Side-chain substitutions in a minibinder against a DjlA domain protein

The target was a bacterial protein containing a co-chaperone DjlA N-terminal domain. Its binding site combined helices bearing hydrophobic and acidic side chains with loops offering exposed backbone groups and a tryptophan.

Target sequence: MRKYPPNSPEAAARIVALTLIADGDVNKAELALLDAVAAHEQLGLEREALHGVIDAFCEDLLSSQQLAWSDSCPVDAYTLAALMGEIDAPALRRKVLDLCVRLAQVDGHVAAGESVVLAAAAEHWRLHPGPRAPAADGMHGLAQP

Starting minibinder, 92 residues: SSKKTDKKMLELDKKLKNGEITKKEYADKLLKLFIKQDGLDDLTEEEREKVKEKNVEMYEQYLANPDATLIFKVKATAKVLAFIAQLRRARQ

Modelled complex:
């Protein structure tokens, strides 16, 4: 698995790609869905760069034979934690989760695999608030927009 | 390694489109490329045949979608792995 800088658009794009992979629908035109929600703009990438990162991620999963079936998810818990650990900025975490939920809900329901990815992200990021987590998260957690 | 696998995938895609290999041969070759074969040693001969049939089913949907991507290949492989897990659970 190639590495990207922490909080990079490329690291975020791989979490989005994992959500697309986890939906299990082989008939879905995933690149067209990404274009329809302007995912590249949300992540701060050129359209072609986003597609290239997703292709590179798929190549890495296939070429290293790292696909595994665990709890309705196509990657193991170690791989999930590694991908989630690349994002520690709260604003980027929220943006990634919002984008993944939006993409997962395109057809009006969330597949089991997508739910596992979303839950894994939420739990990992809850347990690992990041090196500069605002002290106010505890103070404002009830009132946050 | 990643570039070598990418070249093999493209070569297999071309052979299928040119009629040089059958759909079954294409699916079998991709399965061997993407899934560790020594991890399948616990499957019976009947279970292996069911896995081959499932794998062909996934790639027949590819031929119905001419814009199939690497995401499709990942999803198809993941579905075959899920099917293998189901076969293993059914033994219990």

All structures and binding changes were predicted by computation, and none was measured. Each variant was made from, and compared with, the best design so far, called the incumbent. Substituted positions always belong to the binder.

The first variant combined I to N at position 35 with K to M at position 73, and was expected to be a much weaker binder. The original residues, in helices 2 and 4, had only grazed target Q65 and L62, respectively. The binder now adopted a different pose, with the asparagine making no lasting contact and the methionine brushing target W69. Such marginal contacts did not explain the size of the loss.

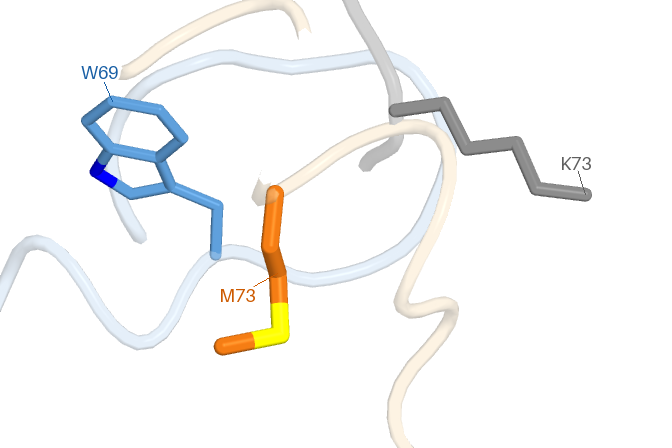
K to M at position 73 near target W69, with the old binder laid onto the new pose, the old side chain gray, the new one orange and target residues blue. In every panel, a dashed line is a polar contact in that particular model; the description keeps to bonds found in a majority of the models.

Substituting A to R at position 78, in helix 4, was computed to be strongly unfavorable. The alanine had rested lightly against target W69 and P74, whereas the arginine only grazed target V26 in a different pose. The interface as then arranged apparently could not accommodate the long side chain.

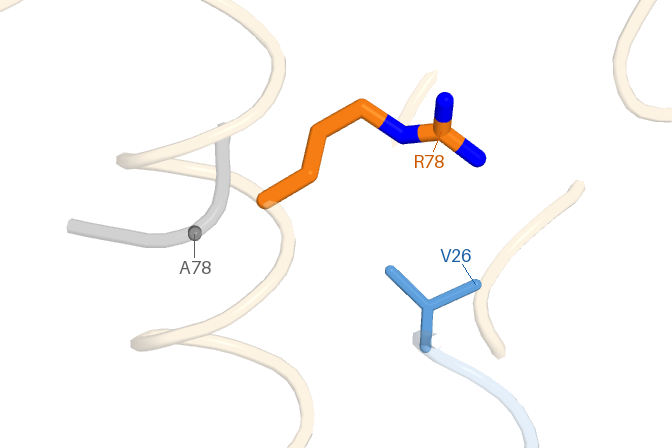
A to R at position 78 near target V26, with the old binder laid onto the new pose.

With K to N at position 32, in helix 2, the design was expected to be a weaker binder. The lysine's faint contact with target Q65 disappeared, and binder K75 traded packing against target E30 for G24, so the cost may have been indirect.

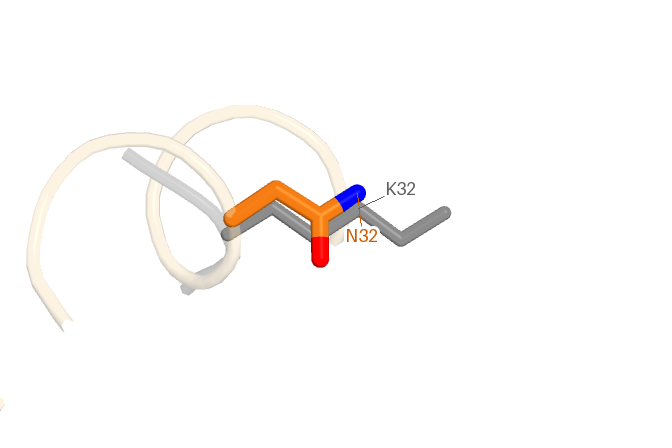
K to N at position 32, with no target residue close enough to be drawn.

Pairing K to N at position 75 with T to W at position 77, both in helix 4, was computed to be strongly unfavorable. The lysine had formed salt bridges with target D23 and E30. Asparagine still hydrogen-bonded to the target backbone but had no charge to offer these acids. The tryptophan lay against target L62, whereas threonine had met L67. Lost charge pairing was a plausible cause, although the two effects were not separated.

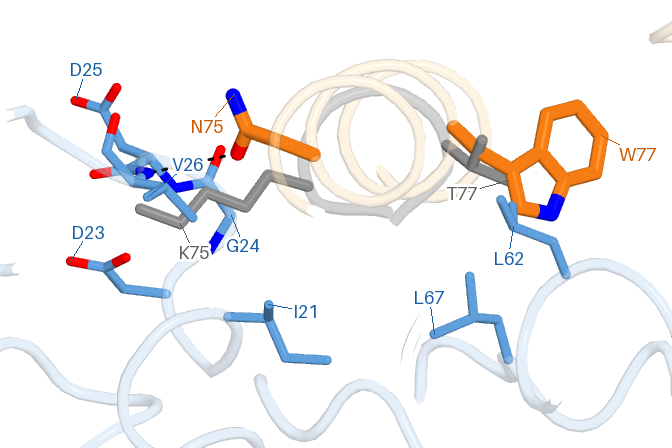
K to N at position 75 and T to W at position 77, with target D23, D25, V26, L62 and L67.

The variant with F to S at position 34, in helix 2, was expected to be a weaker binder. Phenylalanine had packed against target L62. Serine kept that contact and added a hydrogen bond to its backbone, but binder V74 lost target L67. The bond probably did not repay the loss of a broad nonpolar ring.

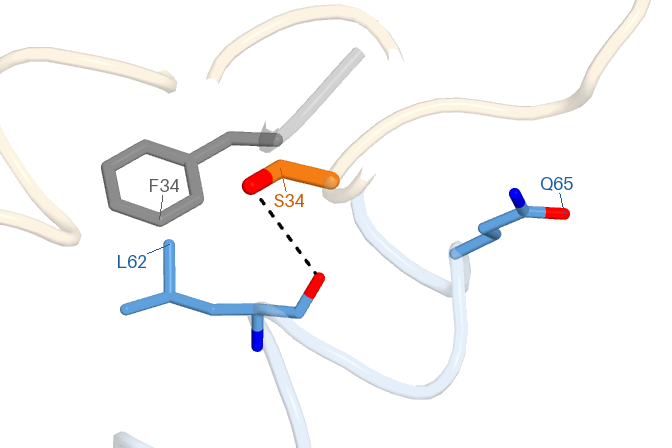
F to S at position 34, with target L62 and Q65.

Next door, L to V at position 33 was computed to be unfavorable. The backbone hydrogen bond to target Q65 survived, while binder L81 lost target A68 and binder D6 no longer sat close to the like-charged target E59. These mixed changes gave no clear explanation.

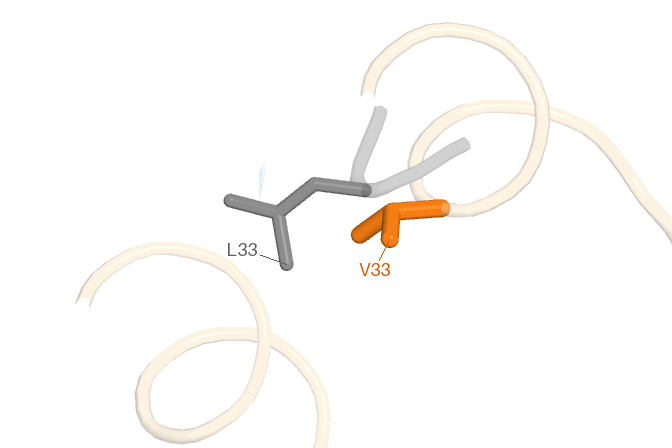
L to V at position 33, with no target residue within drawing range.

A variant carrying Q to E at position 61 and V to Y at position 74 was expected to be a much weaker binder. The glutamine, in helix 3, had only skimmed target V26, but the valine, in helix 4, had nestled among target I21, C58, L62 and L67. Tyrosine may have overfilled this hydrophobic patch, or glutamate may have been repelled by the acidic site. The variant could not be placed reliably on the target, leaving both ideas untested.

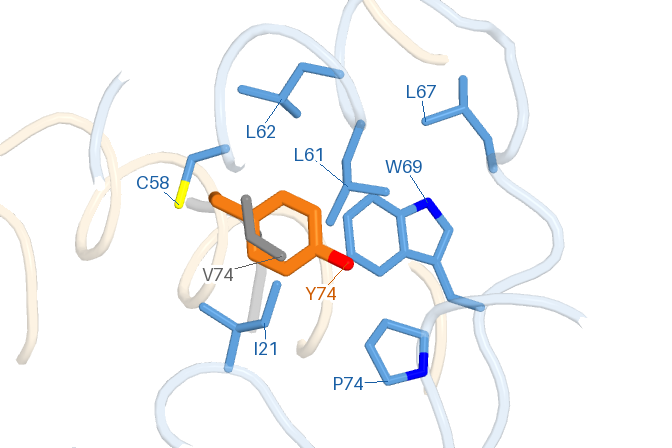
V to Y at position 74, with target I21, C58, L62 and L67.

Together, K to R at position 36 and N to R at position 65 were computed to be favorable. Position 36, in helix 2, packed against target Q65 before and after. At loop position 65, asparagine had made no lasting contact, whereas arginine reached target N27. That added reach may have helped, though neither substitution was tested alone. Both were carried forward in the new incumbent.

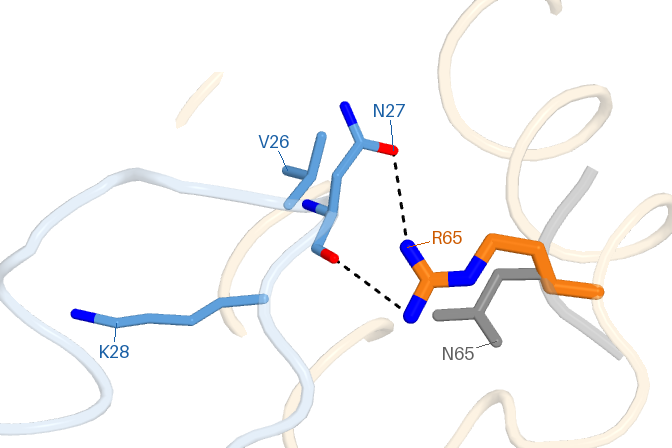
N to R at position 65, with target V26, N27 and K28.

Combining L to R at position 70 with K to R at position 75, both in helix 4, was expected to give a weaker binder. Position 70 still lay against target D55 and E59 and gained a salt bridge to D55. Position 75 kept its salt bridges but lost packing with target I21 and exchanged hydrogen bonds to the backbone of target L20 and D25 for bonding to V26. Binder R65, I71 and F72 also lost contacts, suggesting that matching charge could not replace a close fit.

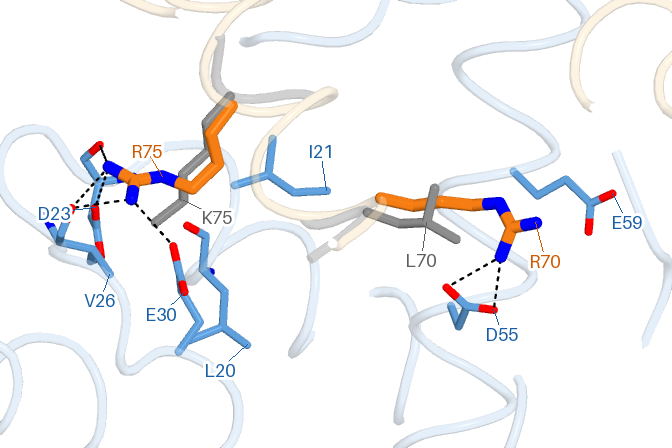
L to R at position 70 and K to R at position 75, with target D23, V26, E30, D55 and E59.

The pair D to S at position 6 and V to R at position 74 was computed to be strongly unfavorable. The aspartate, in helix 1, had hydrogen-bonded to target S63 near E59, while serine made no lasting contact. The pose changed, and the arginine merely brushed target S70, away from the valine's hydrophobic patch. A large charged group probably suited that patch poorly, though the serine may have contributed.

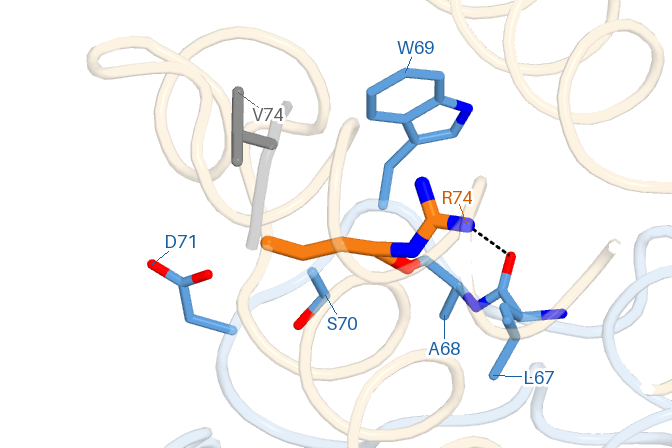
V to R at position 74 near target L67, W69 and S70, with the old binder laid onto the new pose.

Changing I to H at position 71, in helix 4, was expected to yield a weaker binder. Histidine retained contact with target E30 and C58 but lost I54, and binder K75 and K79 lost hydrogen bonds to the target backbone. Despite gains elsewhere, the flat, polar ring seemed a poor replacement for a branched hydrocarbon.

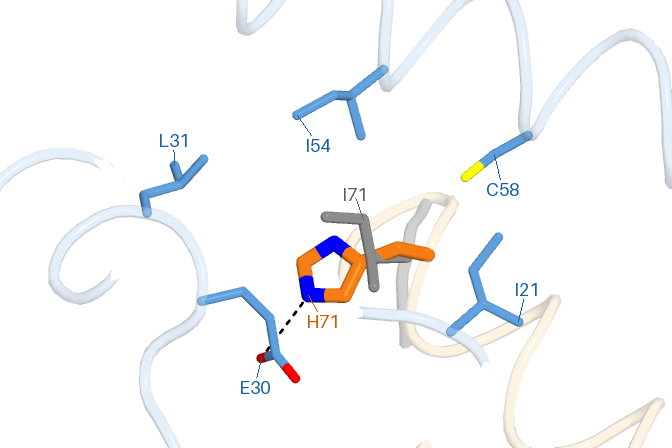
I to H at position 71, with target E30, I54 and C58.

Introducing L to P at position 70 with A to Y at position 82 was computed to be unfavorable. Both helix 4 positions kept their partners, target D55 and E59 for the first and W69 for the second, while binder R65 lost target N27. The contacts explained little, although proline, which restricts the backbone, may have strained the helix.

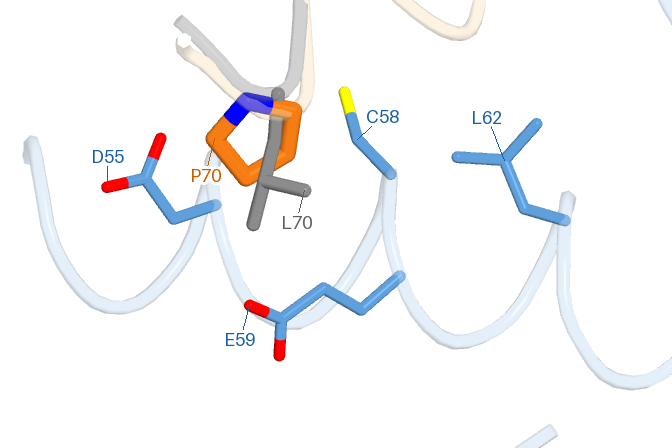
L to P at position 70, with target D55, C58, E59 and L62.

The variant with D to V at position 6 and D to Y at position 38 was expected to be a stronger binder. Valine gave up the hydrogen bond to target S63 but packed against L62 and S63, and removed a negative charge beside target E59. In helix 2, where the aspartate had made no lasting contact, tyrosine met target W69 and hydrogen-bonded to the backbone of L62.

The pose shifted, bringing binder Q37 onto the backbone of target L62 and S63 while binder T5, L33 and F34 lost contacts. Reduced repulsion and added nonpolar packing could both have helped. This variant became the incumbent.

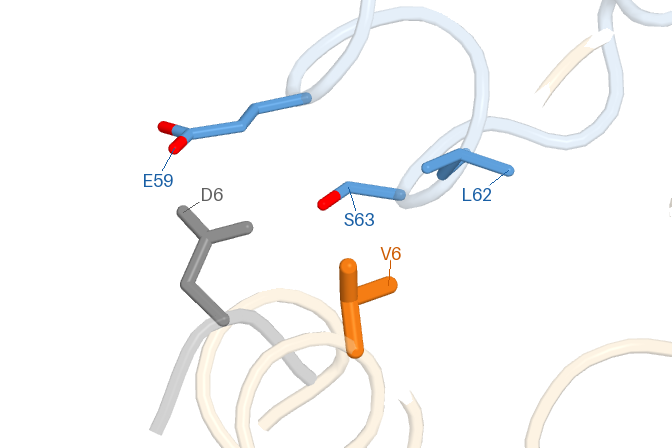
D to V at position 6, with target E59, L62 and S63.

In helix 4, L to F at position 81 was computed to be roughly neutral. Leucine had touched target L67 and W69, while phenylalanine kept only L67, and binder K79 lost its salt bridge to target D71. These losses were apparently tolerable, but with no gain the incumbent stood.

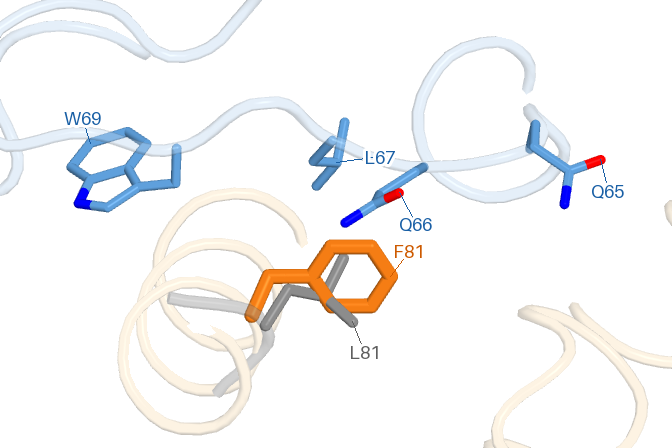
L to F at position 81, with target L67 and W69.

With V to I at position 74, the design was expected to be a weaker binder. Isoleucine kept the valine's contacts with target I21, C58 and L62 and added L61. However, binder L40, Y62 and K79 lost interactions with target W69, G24 and D71, respectively. Even one extra carbon here seemed to unsettle the surrounding interface.

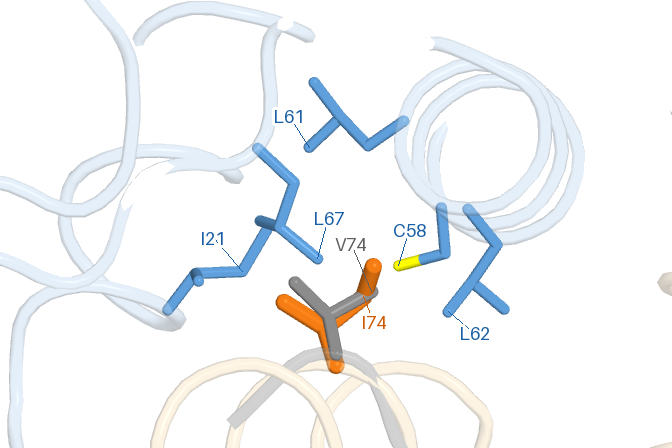
V to I at position 74, with target I21, C58, L61 and L62.

Applied to this incumbent, A to R at position 78 was computed to be favorable. The alanine had no lasting contact here, whereas arginine hydrogen-bonded to the backbone of target I21, S70 and S72 and packed against L67 and P74. Its guanidinium group is well suited to bridging backbone carbonyls. The same substitution had been strongly unfavorable in the starting design, so the intervening changes, perhaps through the shifted pose, had presumably given it room. It was carried forward.

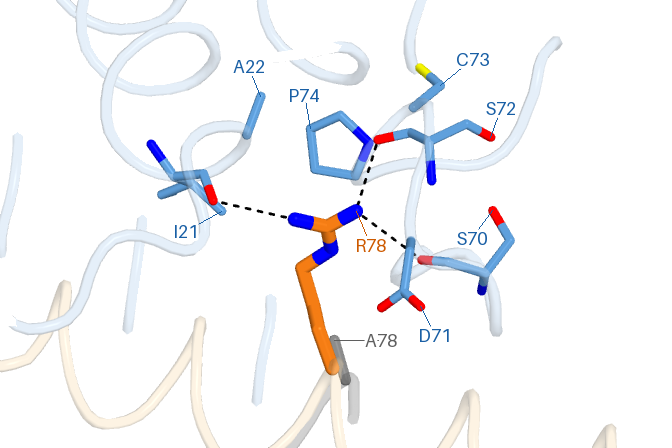
A to R at position 78, with target I21, S70, S72 and P74.

This variant was the best overall, differing from the start by binder V6, R36, Y38, R65 and R78. It was expected to be a much stronger binder than the starting design, and its interface was predicted with confidence.

Final sequence: SSKKTVKKMLELDKKLKNGEITKKEYADKLLKLFIRQYGLDDLTEEEREKVKEKNVEMYEQYLARPDATLIFKVKATRKVLAFIAQLRRARQ

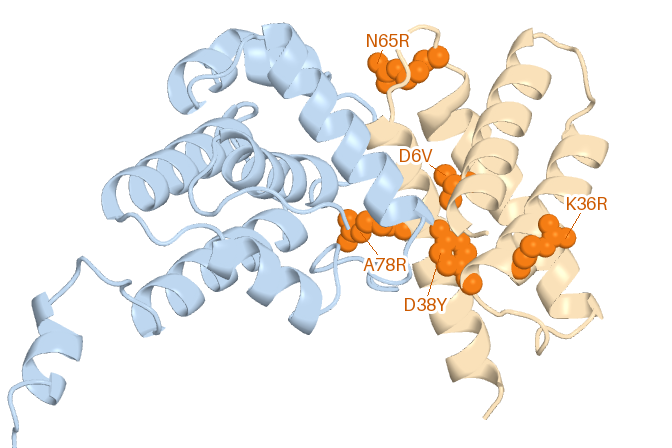
The final complex, with the target pale blue, the binder pale orange and side chains that differ from the start as orange spheres.

The predictions favored an interface carried by binder helix 4. It called for a branched hydrophobic residue at position 71, a compact valine at 74 against target I21, C58 and L62, and a lysine at 75 pairing with target E30 and bonding to the nearby loop backbone. Arginine at 78 was favored only after other substitutions were in place. Around this core, valine at 6 with tyrosine at 38 was preferred to aspartates, and arginines at 36 and 65 were favored as a pair. Position 81 accepted leucine or phenylalanine.

The predictions disfavored larger residues at position 74, histidine at 71 and, in the starting design, the smaller side chains tried at 32, 33 and 34. Variants replacing binder L70 or K75 also ranked lower, though each carried a second substitution. An added hydrogen bond, salt bridge or packing contact was often not enough when the fit elsewhere suffered.